The target is an archaeal nucleotidyltransferase domain-containing protein, or one domain of it: MLKVVRINIEEGEKTYRDLENRLIEFLKRIKTRFEIKKVLVYGSFAKRELHEGSDIDIIMIGVFKGKMHERILDVLRETDLPIEPLCYTENEFQKMLENKNPLILEVLEKGYWLKI

The starting design is a helical minibinder of 93 residues: SEQEELERIKQILIRIHKLLLKIKKLISFIYNDVADEGDGEENQRIDETLRRIYEISSELMKIVYILMYLVIVEAGGPRSDVYEPGKRFLASL

A model of the two together, with the target as the first chain:
Amino acid sequence: MLKVVRINIEEGEKTYRDLENRLIEFLKRIKTRFEIKKVLVYGSFAKRELHEGSDIDIIMIGVFKGKMHERILDVLRETDLPIEPLCYTENEFQKMLENKNPLILEVLEKGYWLKI
Amino acid sequence: SEQEELERIKQILIRIHKLLLKIKKLISFIYNDVADEGDGEENQRIDETLRRIYEISSELMKIVYILMYLVIVEAGGPRSDVYEPGKRFLASL
Repeated sequence: MLKVVRINIEEGEKTYRDLENRLIEFLKRIKTRFEIKKVLVYGSFAKRELHEGSDIDIIMIGVFKGKMHERILDVLRETDLPIEPLCYTENEFQKMLENKNPLILEVLEKGYWLKI
Repeated sequence: SEQEELERIKQILIRIHKLLLKIKKLISFIYNDVADEGDGEENQRIDETLRRIYEISSELMKIVYILMYLVIVEAGGPRSDVYEPGKRFLASL
């Protein structure tokens, strides 16, 4: 019999809160070293649409150097959380807004700013 | 077995959903490069094409959610709260 993969409303909300708290704790721990200014959460986690194998999609805005894959690897080395970071400088993010980048527009509409 | 096959289909659908999100992220990267090259007529057509592919990818993600919901329904399990996004998207048709 196929076990139904589902989110119990009560257990699901506790799971979201637990993961969000762990994410906030992690980001506060690395904020100064990585000079992180702002973080957006989007995707399945922001919509509360988790399923097995879901990642936490985030955009980190701060002082970053090097290529995107290097920035991502540096952040991922610091945690076992299932995050999928994109790491932009403030100038890069502002330029994407000015150019109406479709991902950034969707993230601002359907995601949320994480308080760190 | 039939139940094992349904679980395999569900896992394939989860992988497709993740690939579609990766495509949307790649479109975002390509879009940045095109926008940096200016507003010529050729770049405007490319921009419009990238936006359309992004939209198509988003619609495919909704279809994947609908399919995941239907797979669970076919399995005959409890339906309460299961794959709620697919249920919502299906209801919106």

The site includes a mostly loop segment of the target from Glu49 to Gly53, the strand residue Asp57, and a stretch of helix and loop from Lys95 to Glu106. Nothing here is measured: the structures are predicted, and every binding outcome is inferred from them. Each candidate changes the binder and is compared with the reference, the best design up to that point. Changes carry forward only when a candidate becomes the reference.

What does L6Y do near the beginning of helix 1? It is predicted to be neutral. Neither leucine nor the larger tyrosine keeps a contact with the target, so the starting design remains the reference.

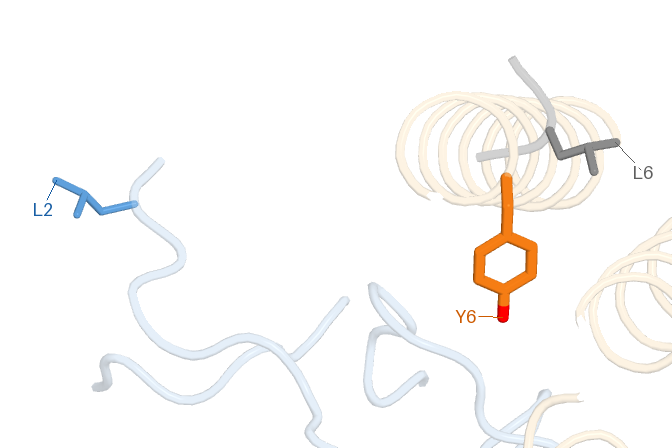
L6Y is shown with target Leu2, with the old side chain in gray, the new one in orange and the target in blue. These views use one predicted model apiece and draw its polar contacts as dashes; the discussion ignores those that don't recur across predictions.

How does R51I fare in helix 2? Predicted binding is essentially unchanged. Binder Arg51 hydrogen-bonds to the backbone of target Lys100, whereas isoleucine makes no lasting contact. That bond appears dispensable.

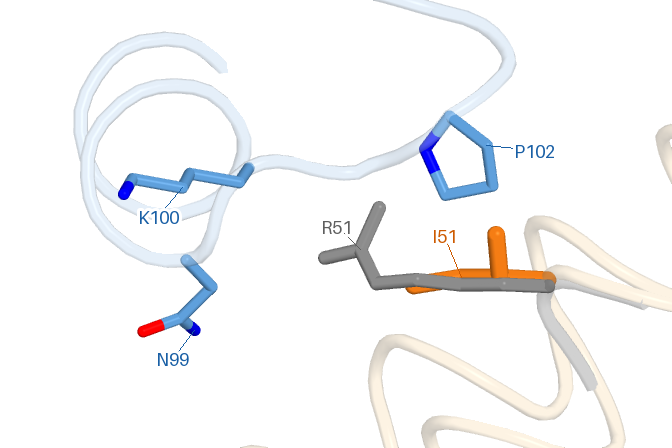
R51I is shown with target Asn99, Lys100 and Pro102.

What happens when helix 1 takes Y31R and A35L together? This candidate is a far poorer predicted binder. In the reference, binder Tyr31 hydrogen-bonds to the backbone of target Asn99 and lies against Lys100, Asn101 and Pro102, while binder Ala35 rests on target Asn99. With a flexible cation replacing the ring and extra bulk a turn away, the binder cannot be placed reliably. This comparison cannot divide the blame.

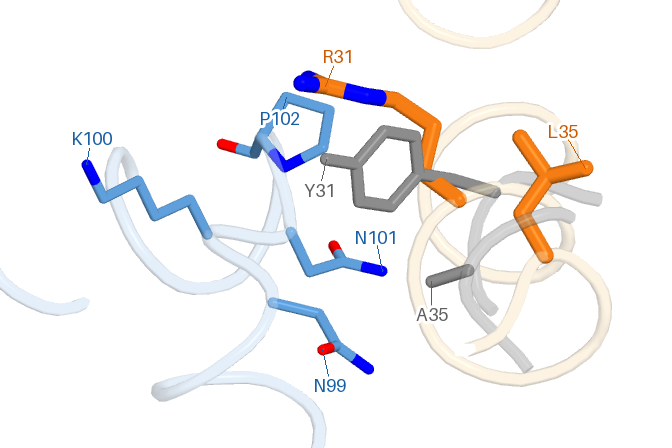
Y31R and A35L are laid onto the earlier pose beside target Asn99 through Pro102.

Does the charge reversal E7K in helix 1 matter? It is expected neither to help nor to hurt. Binder Glu7 sits near the likewise negative target Glu52, and lysine removes that pairing without forming a steady salt bridge. Any repulsion there is probably mild.

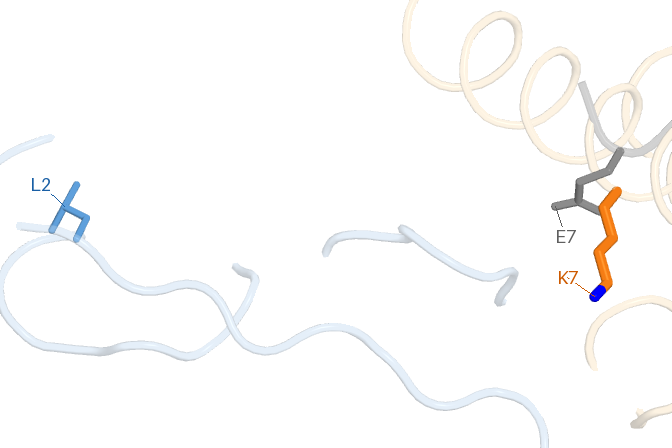
E7K is shown with target Leu2.

What follows from combining Q3V in helix 1 with Y54V in helix 2? The result is a large predicted loss, with no dependable binding arrangement. Binder Gln3 has no regular partner, but binder Tyr54 packs against target Pro102, Leu103 and Glu106 and hydrogen-bonds to that glutamate. Valine lacks both the reach and the hydroxyl, making Y54V the likelier cause, though it is not tested alone.

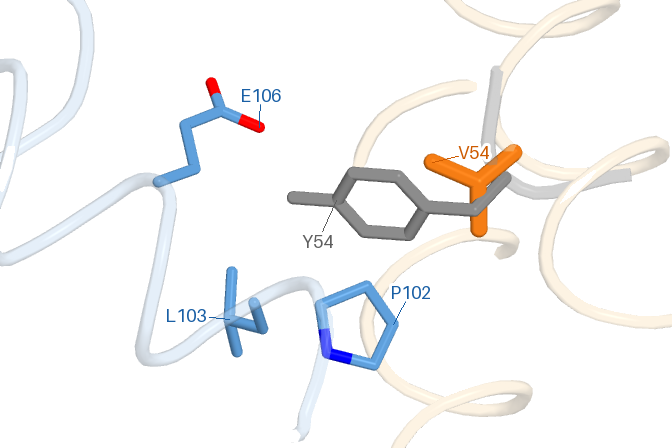
Y54V is laid onto the earlier pose beside target Pro102, Leu103 and Glu106.

How does helix 1 respond to N32W? The change is predicted to diminish binding sharply. Binder Asn32 fits against target Met96 and hydrogen-bonds to target Asn101, while the tryptophan version has no trustworthy placement. A bulky indole plausibly cannot fit where a compact amide makes its bond.

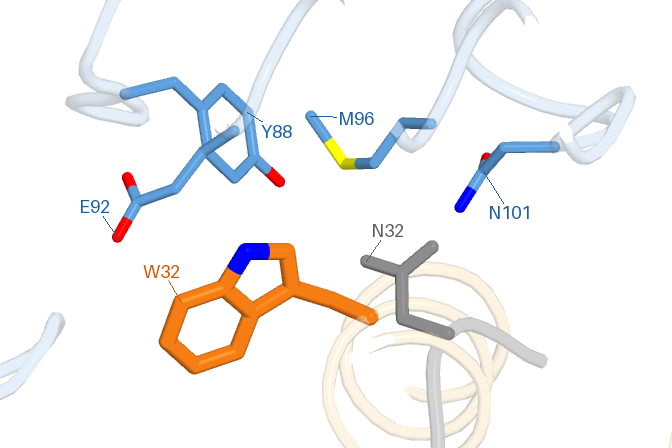
N32W is shown with target Tyr88, Glu92, Met96 and Asn101.

What about A35S, one turn farther along? It is expected to hurt. Serine lies against target Asn99 just as alanine does, so the contacts do not explain the loss. Serine's weaker preference for helices is one possible reason.

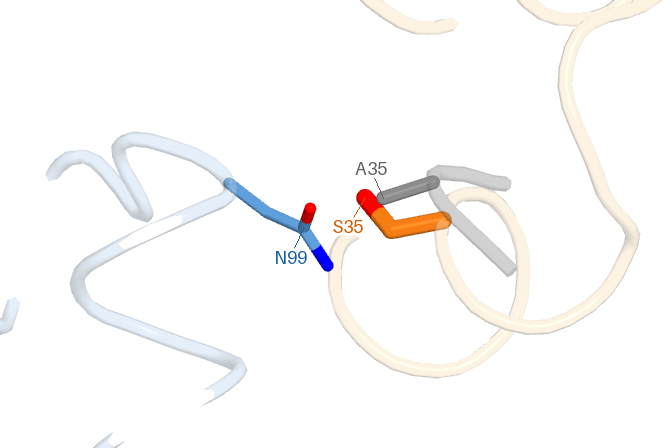
A35S is shown with target Asn99.

Does Q3E, near the binder's amino terminus, make a difference? The predicted effect is neutral. Neither the amide nor the acid engages the target consistently, so the added charge seems to have nothing to act on.

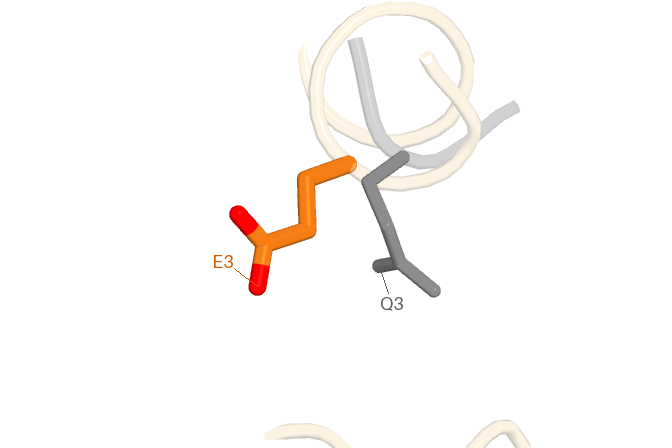
Q3E is shown with the old binder laid onto the new pose and no target residue close enough to draw.

What does Y31Q do in helix 1? It is predicted to be strongly deleterious. The tyrosine's fit along target Asn99 to Pro102 gives way to a complex too uncertain to interpret. Glutamine can still form hydrogen bonds, which suggests that polarity alone cannot replace the ring's broad, rigid surface.

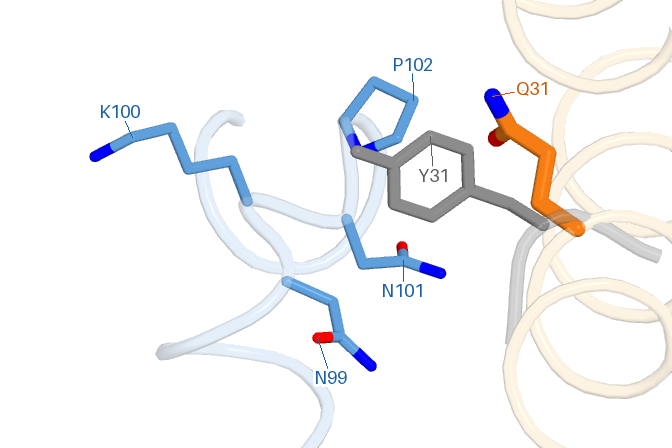
Y31Q is shown with target Asn99, Lys100, Asn101 and Pro102.

How does G77D fare in the loop after helix 2? It is predicted to be beneficial, and this candidate becomes the reference. Neither residue holds a target contact, so the interface offers no direct explanation. Aspartate might restrict a loop that glycine leaves flexible.

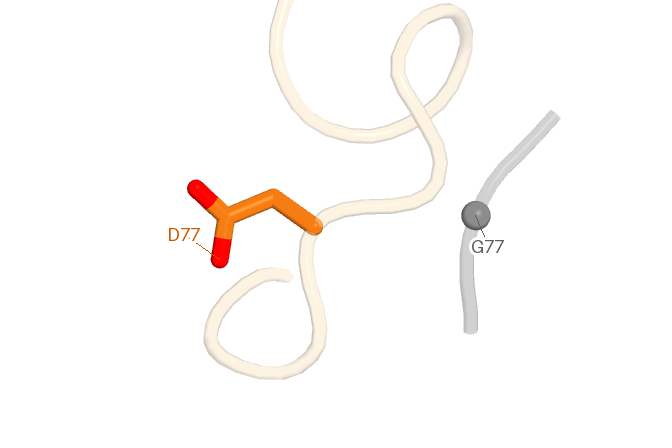
G77D is shown with the old binder laid onto the new pose and no target residue within drawing range.

What does D47M do in helix 2 of this reference? It brings a predicted gain and is carried forward with G77D. Binder Asp47 has no steady contact, and methionine only grazes target Asn99. Nearby, binder Tyr31 gains a hydrogen bond to the backbone of target Lys100, while binder Arg51 gives up its bond there and settles against target Pro102. The benefit may come from this rearrangement more than from methionine's own contact.

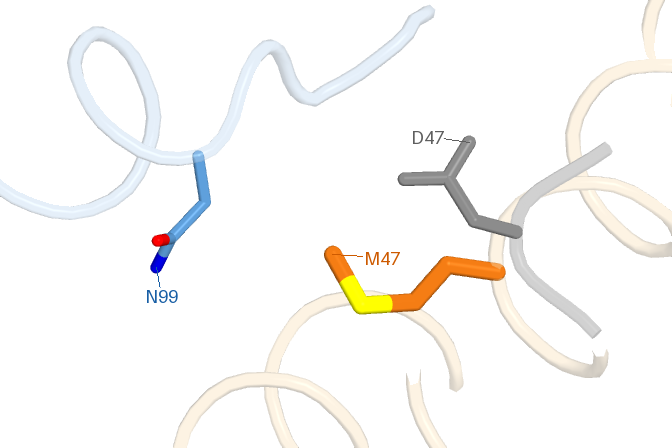
D47M is shown with target Asn99.

What comes of pairing M68I in helix 2 with R79G in the following loop? Predicted binding stays about level, and neither change is kept. Isoleucine covers target His51 as methionine does. Glycine loses binder Arg79's packing against target Ile9 and Glu10 and its salt bridge to target Glu52. The binder also shifts, bringing its Lys62 near the like-charged target Lys110. The arginine's contacts look expendable, although the changes could offset each other.

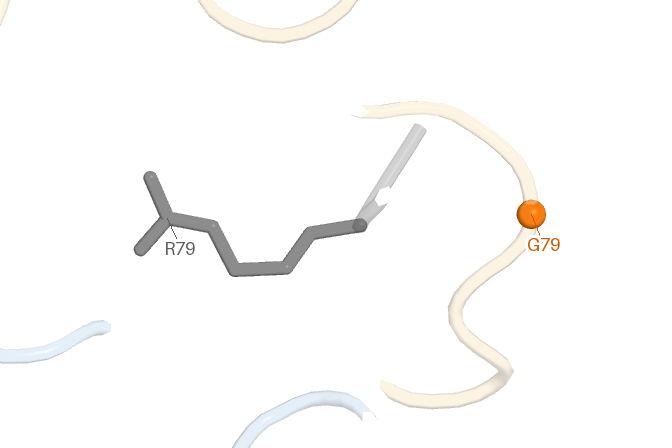
R79G is shown with the old binder laid onto the new pose and no target residue near enough to draw.

Where does Y31T in helix 1 rank? It makes a poorer predicted binder. Threonine still touches target Asn101 and Pro102, but loses the packing and backbone hydrogen bonds at target Asn99 and Lys100. The short, branched side chain apparently does only part of tyrosine's job. The loss is milder than with glutamine, though the reference also differs.

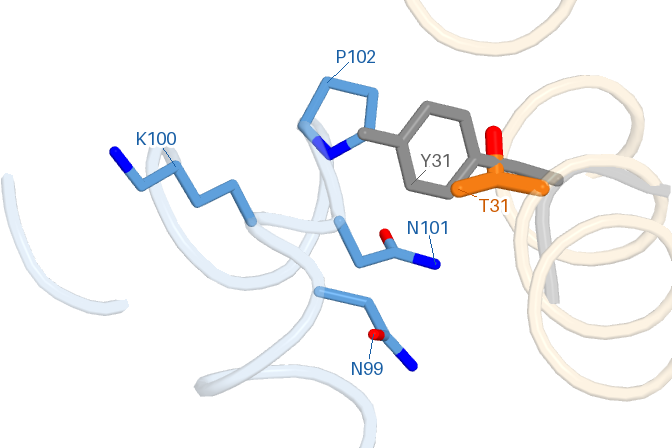
Y31T is shown with target Asn99 through Pro102.

What is the effect of I14E, which adds a charge to helix 1? It is predicted to be neutral and is not retained. Binder Ile14 meets target His51 and Glu52, whereas glutamate meets only the histidine. Binder Lys10 loses its salt bridge to target Glu52, while binder Lys25 gains packing against target Tyr42. Such exchanges may roughly cancel.

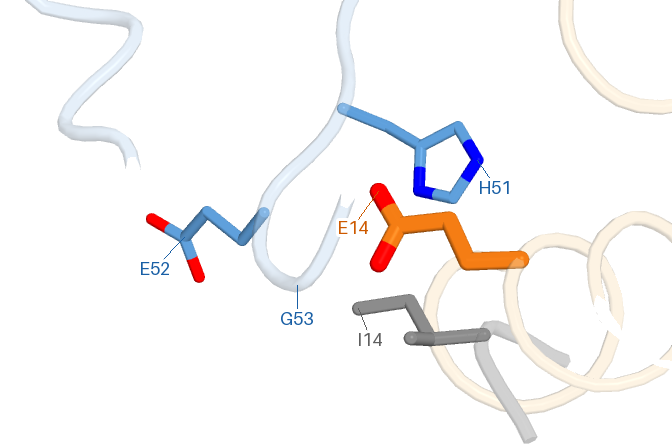
I14E is shown with target His51, Glu52 and Gly53.

How do H17F in helix 1 and R88K in helix 3 fare together? Expected binding hardly moves, so the reference stands. Phenylalanine preserves binder His17's packing against target His51 but cannot make its hydrogen bond. Lysine loses binder Arg88's faint contact with target Glu49, against which binder Phe89 now packs. A ring at position 17 may be sufficient without the bond.

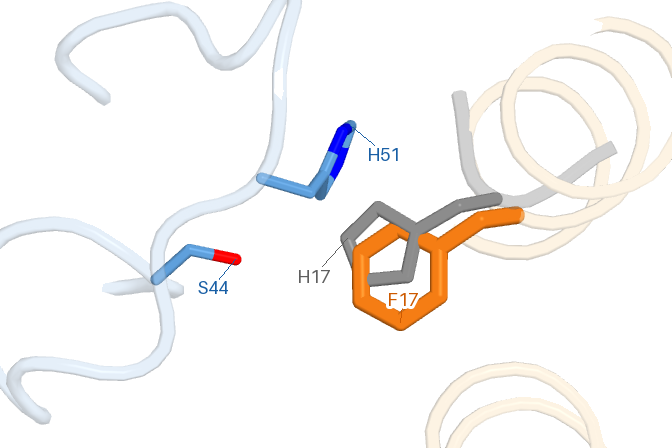
H17F is shown with target Ser44 and His51.

What does Y31D do in helix 1? It is expected to hurt severely, and no reliable complex emerges. Aspartate is probably too short to span target Asn99 to Pro102 as tyrosine does. Its carboxylate is also costly to bury and cannot donate hydrogen bonds to backbone carbonyls.

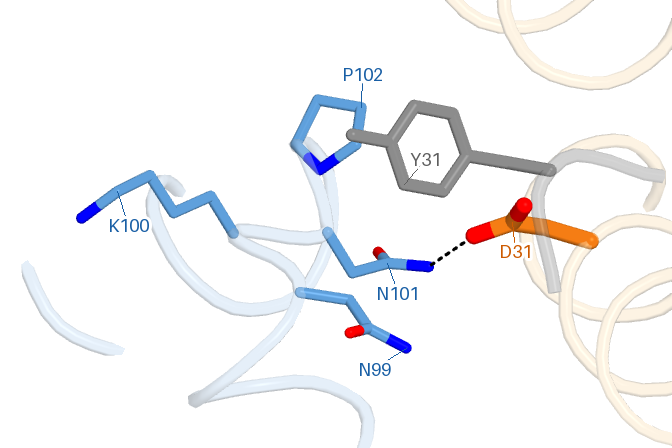
Y31D is shown with target Asn99, Lys100, Asn101 and Pro102.

What results from D81L, in the loop before helix 3, together with F89L in that helix? The pair is predicted to boost binding, and both changes enter the reference. Binder Asp81 has no stable partner, but leucine nestles against Gly12 and Thr15 on a target helix. Binder position 89 only brushes target Glu49 either way. Binder Gln11 gains a hydrogen bond to target Glu52, binder Tyr65 one to the backbone of target Leu50, and binder Lys25 a salt bridge to target Glu84, while binder Arg79 loses its contacts. The new nonpolar packing is a plausible cause, but neither change is isolated.

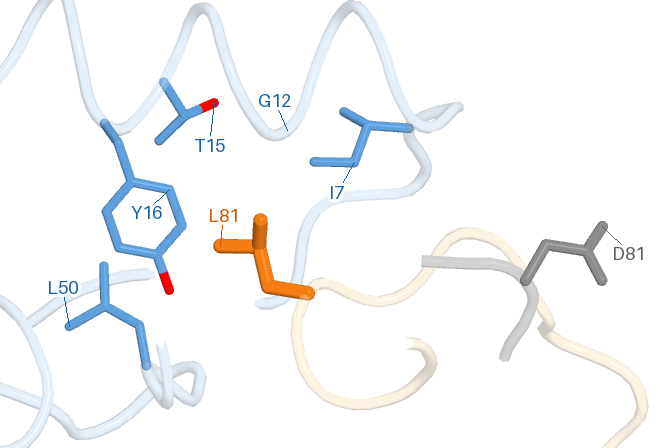
D81L is shown with the old binder laid onto the new pose, beside target Ile7, Gly12, Thr15, Tyr16 and Leu50.

How does Y54I fare in helix 2? It is predicted to be deleterious. Isoleucine keeps the contact with target Pro102 but loses those with target Leu103 and Glu106, including the hydrogen bond. Binder Ser58 bonds to that glutamate instead, apparently without making up the difference. As with the valine candidate, a branched aliphatic side chain seems a poor substitute for tyrosine.

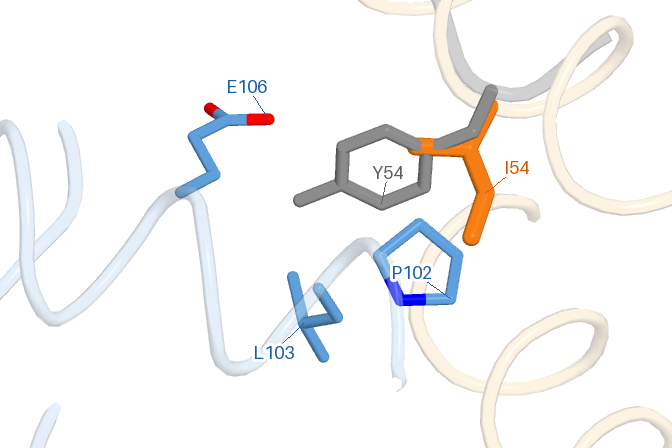
Y54I is shown with target Pro102, Leu103 and Glu106.

The best design in the series carries D47M, G77D, D81L and F89L, has a confidently modelled interface, and is a far better predicted binder than the start: SEQEELERIKQILIRIHKLLLKIKKLISFIYNDVADEGDGEENQRIMETLRRIYEISSELMKIVYILMYLVIVEAGDPRSLVYEPGKRLLASL

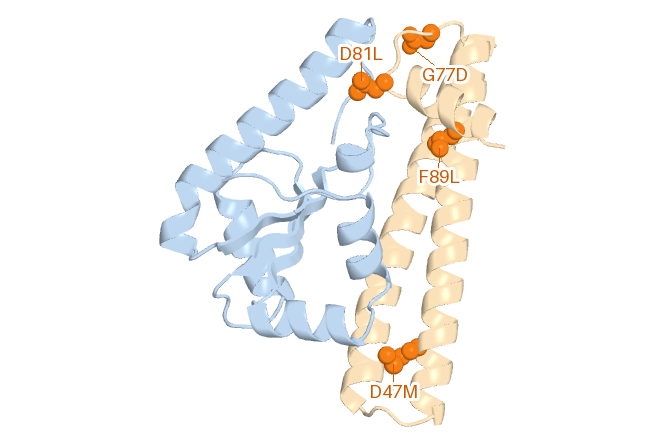
The final complex shows the target in pale blue, the binder in pale orange and the side chains that differ from the start as orange spheres.

The predictions favor a binder that fits closely along target Asn99 to Glu106. Tyrosine is preferred at binder positions 31 and 54, where it combines ring packing with hydrogen bonding. Compact asparagine is favored over tryptophan at 32, and alanine over serine at 35. Methionine at 47, aspartate at 77 and the leucine pair at 81 and 89 add predicted gains.

The modelled interface also uses salt bridges from binder Lys24, Lys25 and Asp36, and hydrogen bonds and packing from binder Ser28 and Tyr65, although no candidate changes these. Binder positions 14, 17 and 68 tolerate the replacements tried, all of which keep packing against target His51, and binder positions 3, 6, 7 and 51 appear permissive. The predictions chiefly argue against replacing either key tyrosine with a nonaromatic side chain, crowding position 32, or making position 35 polar.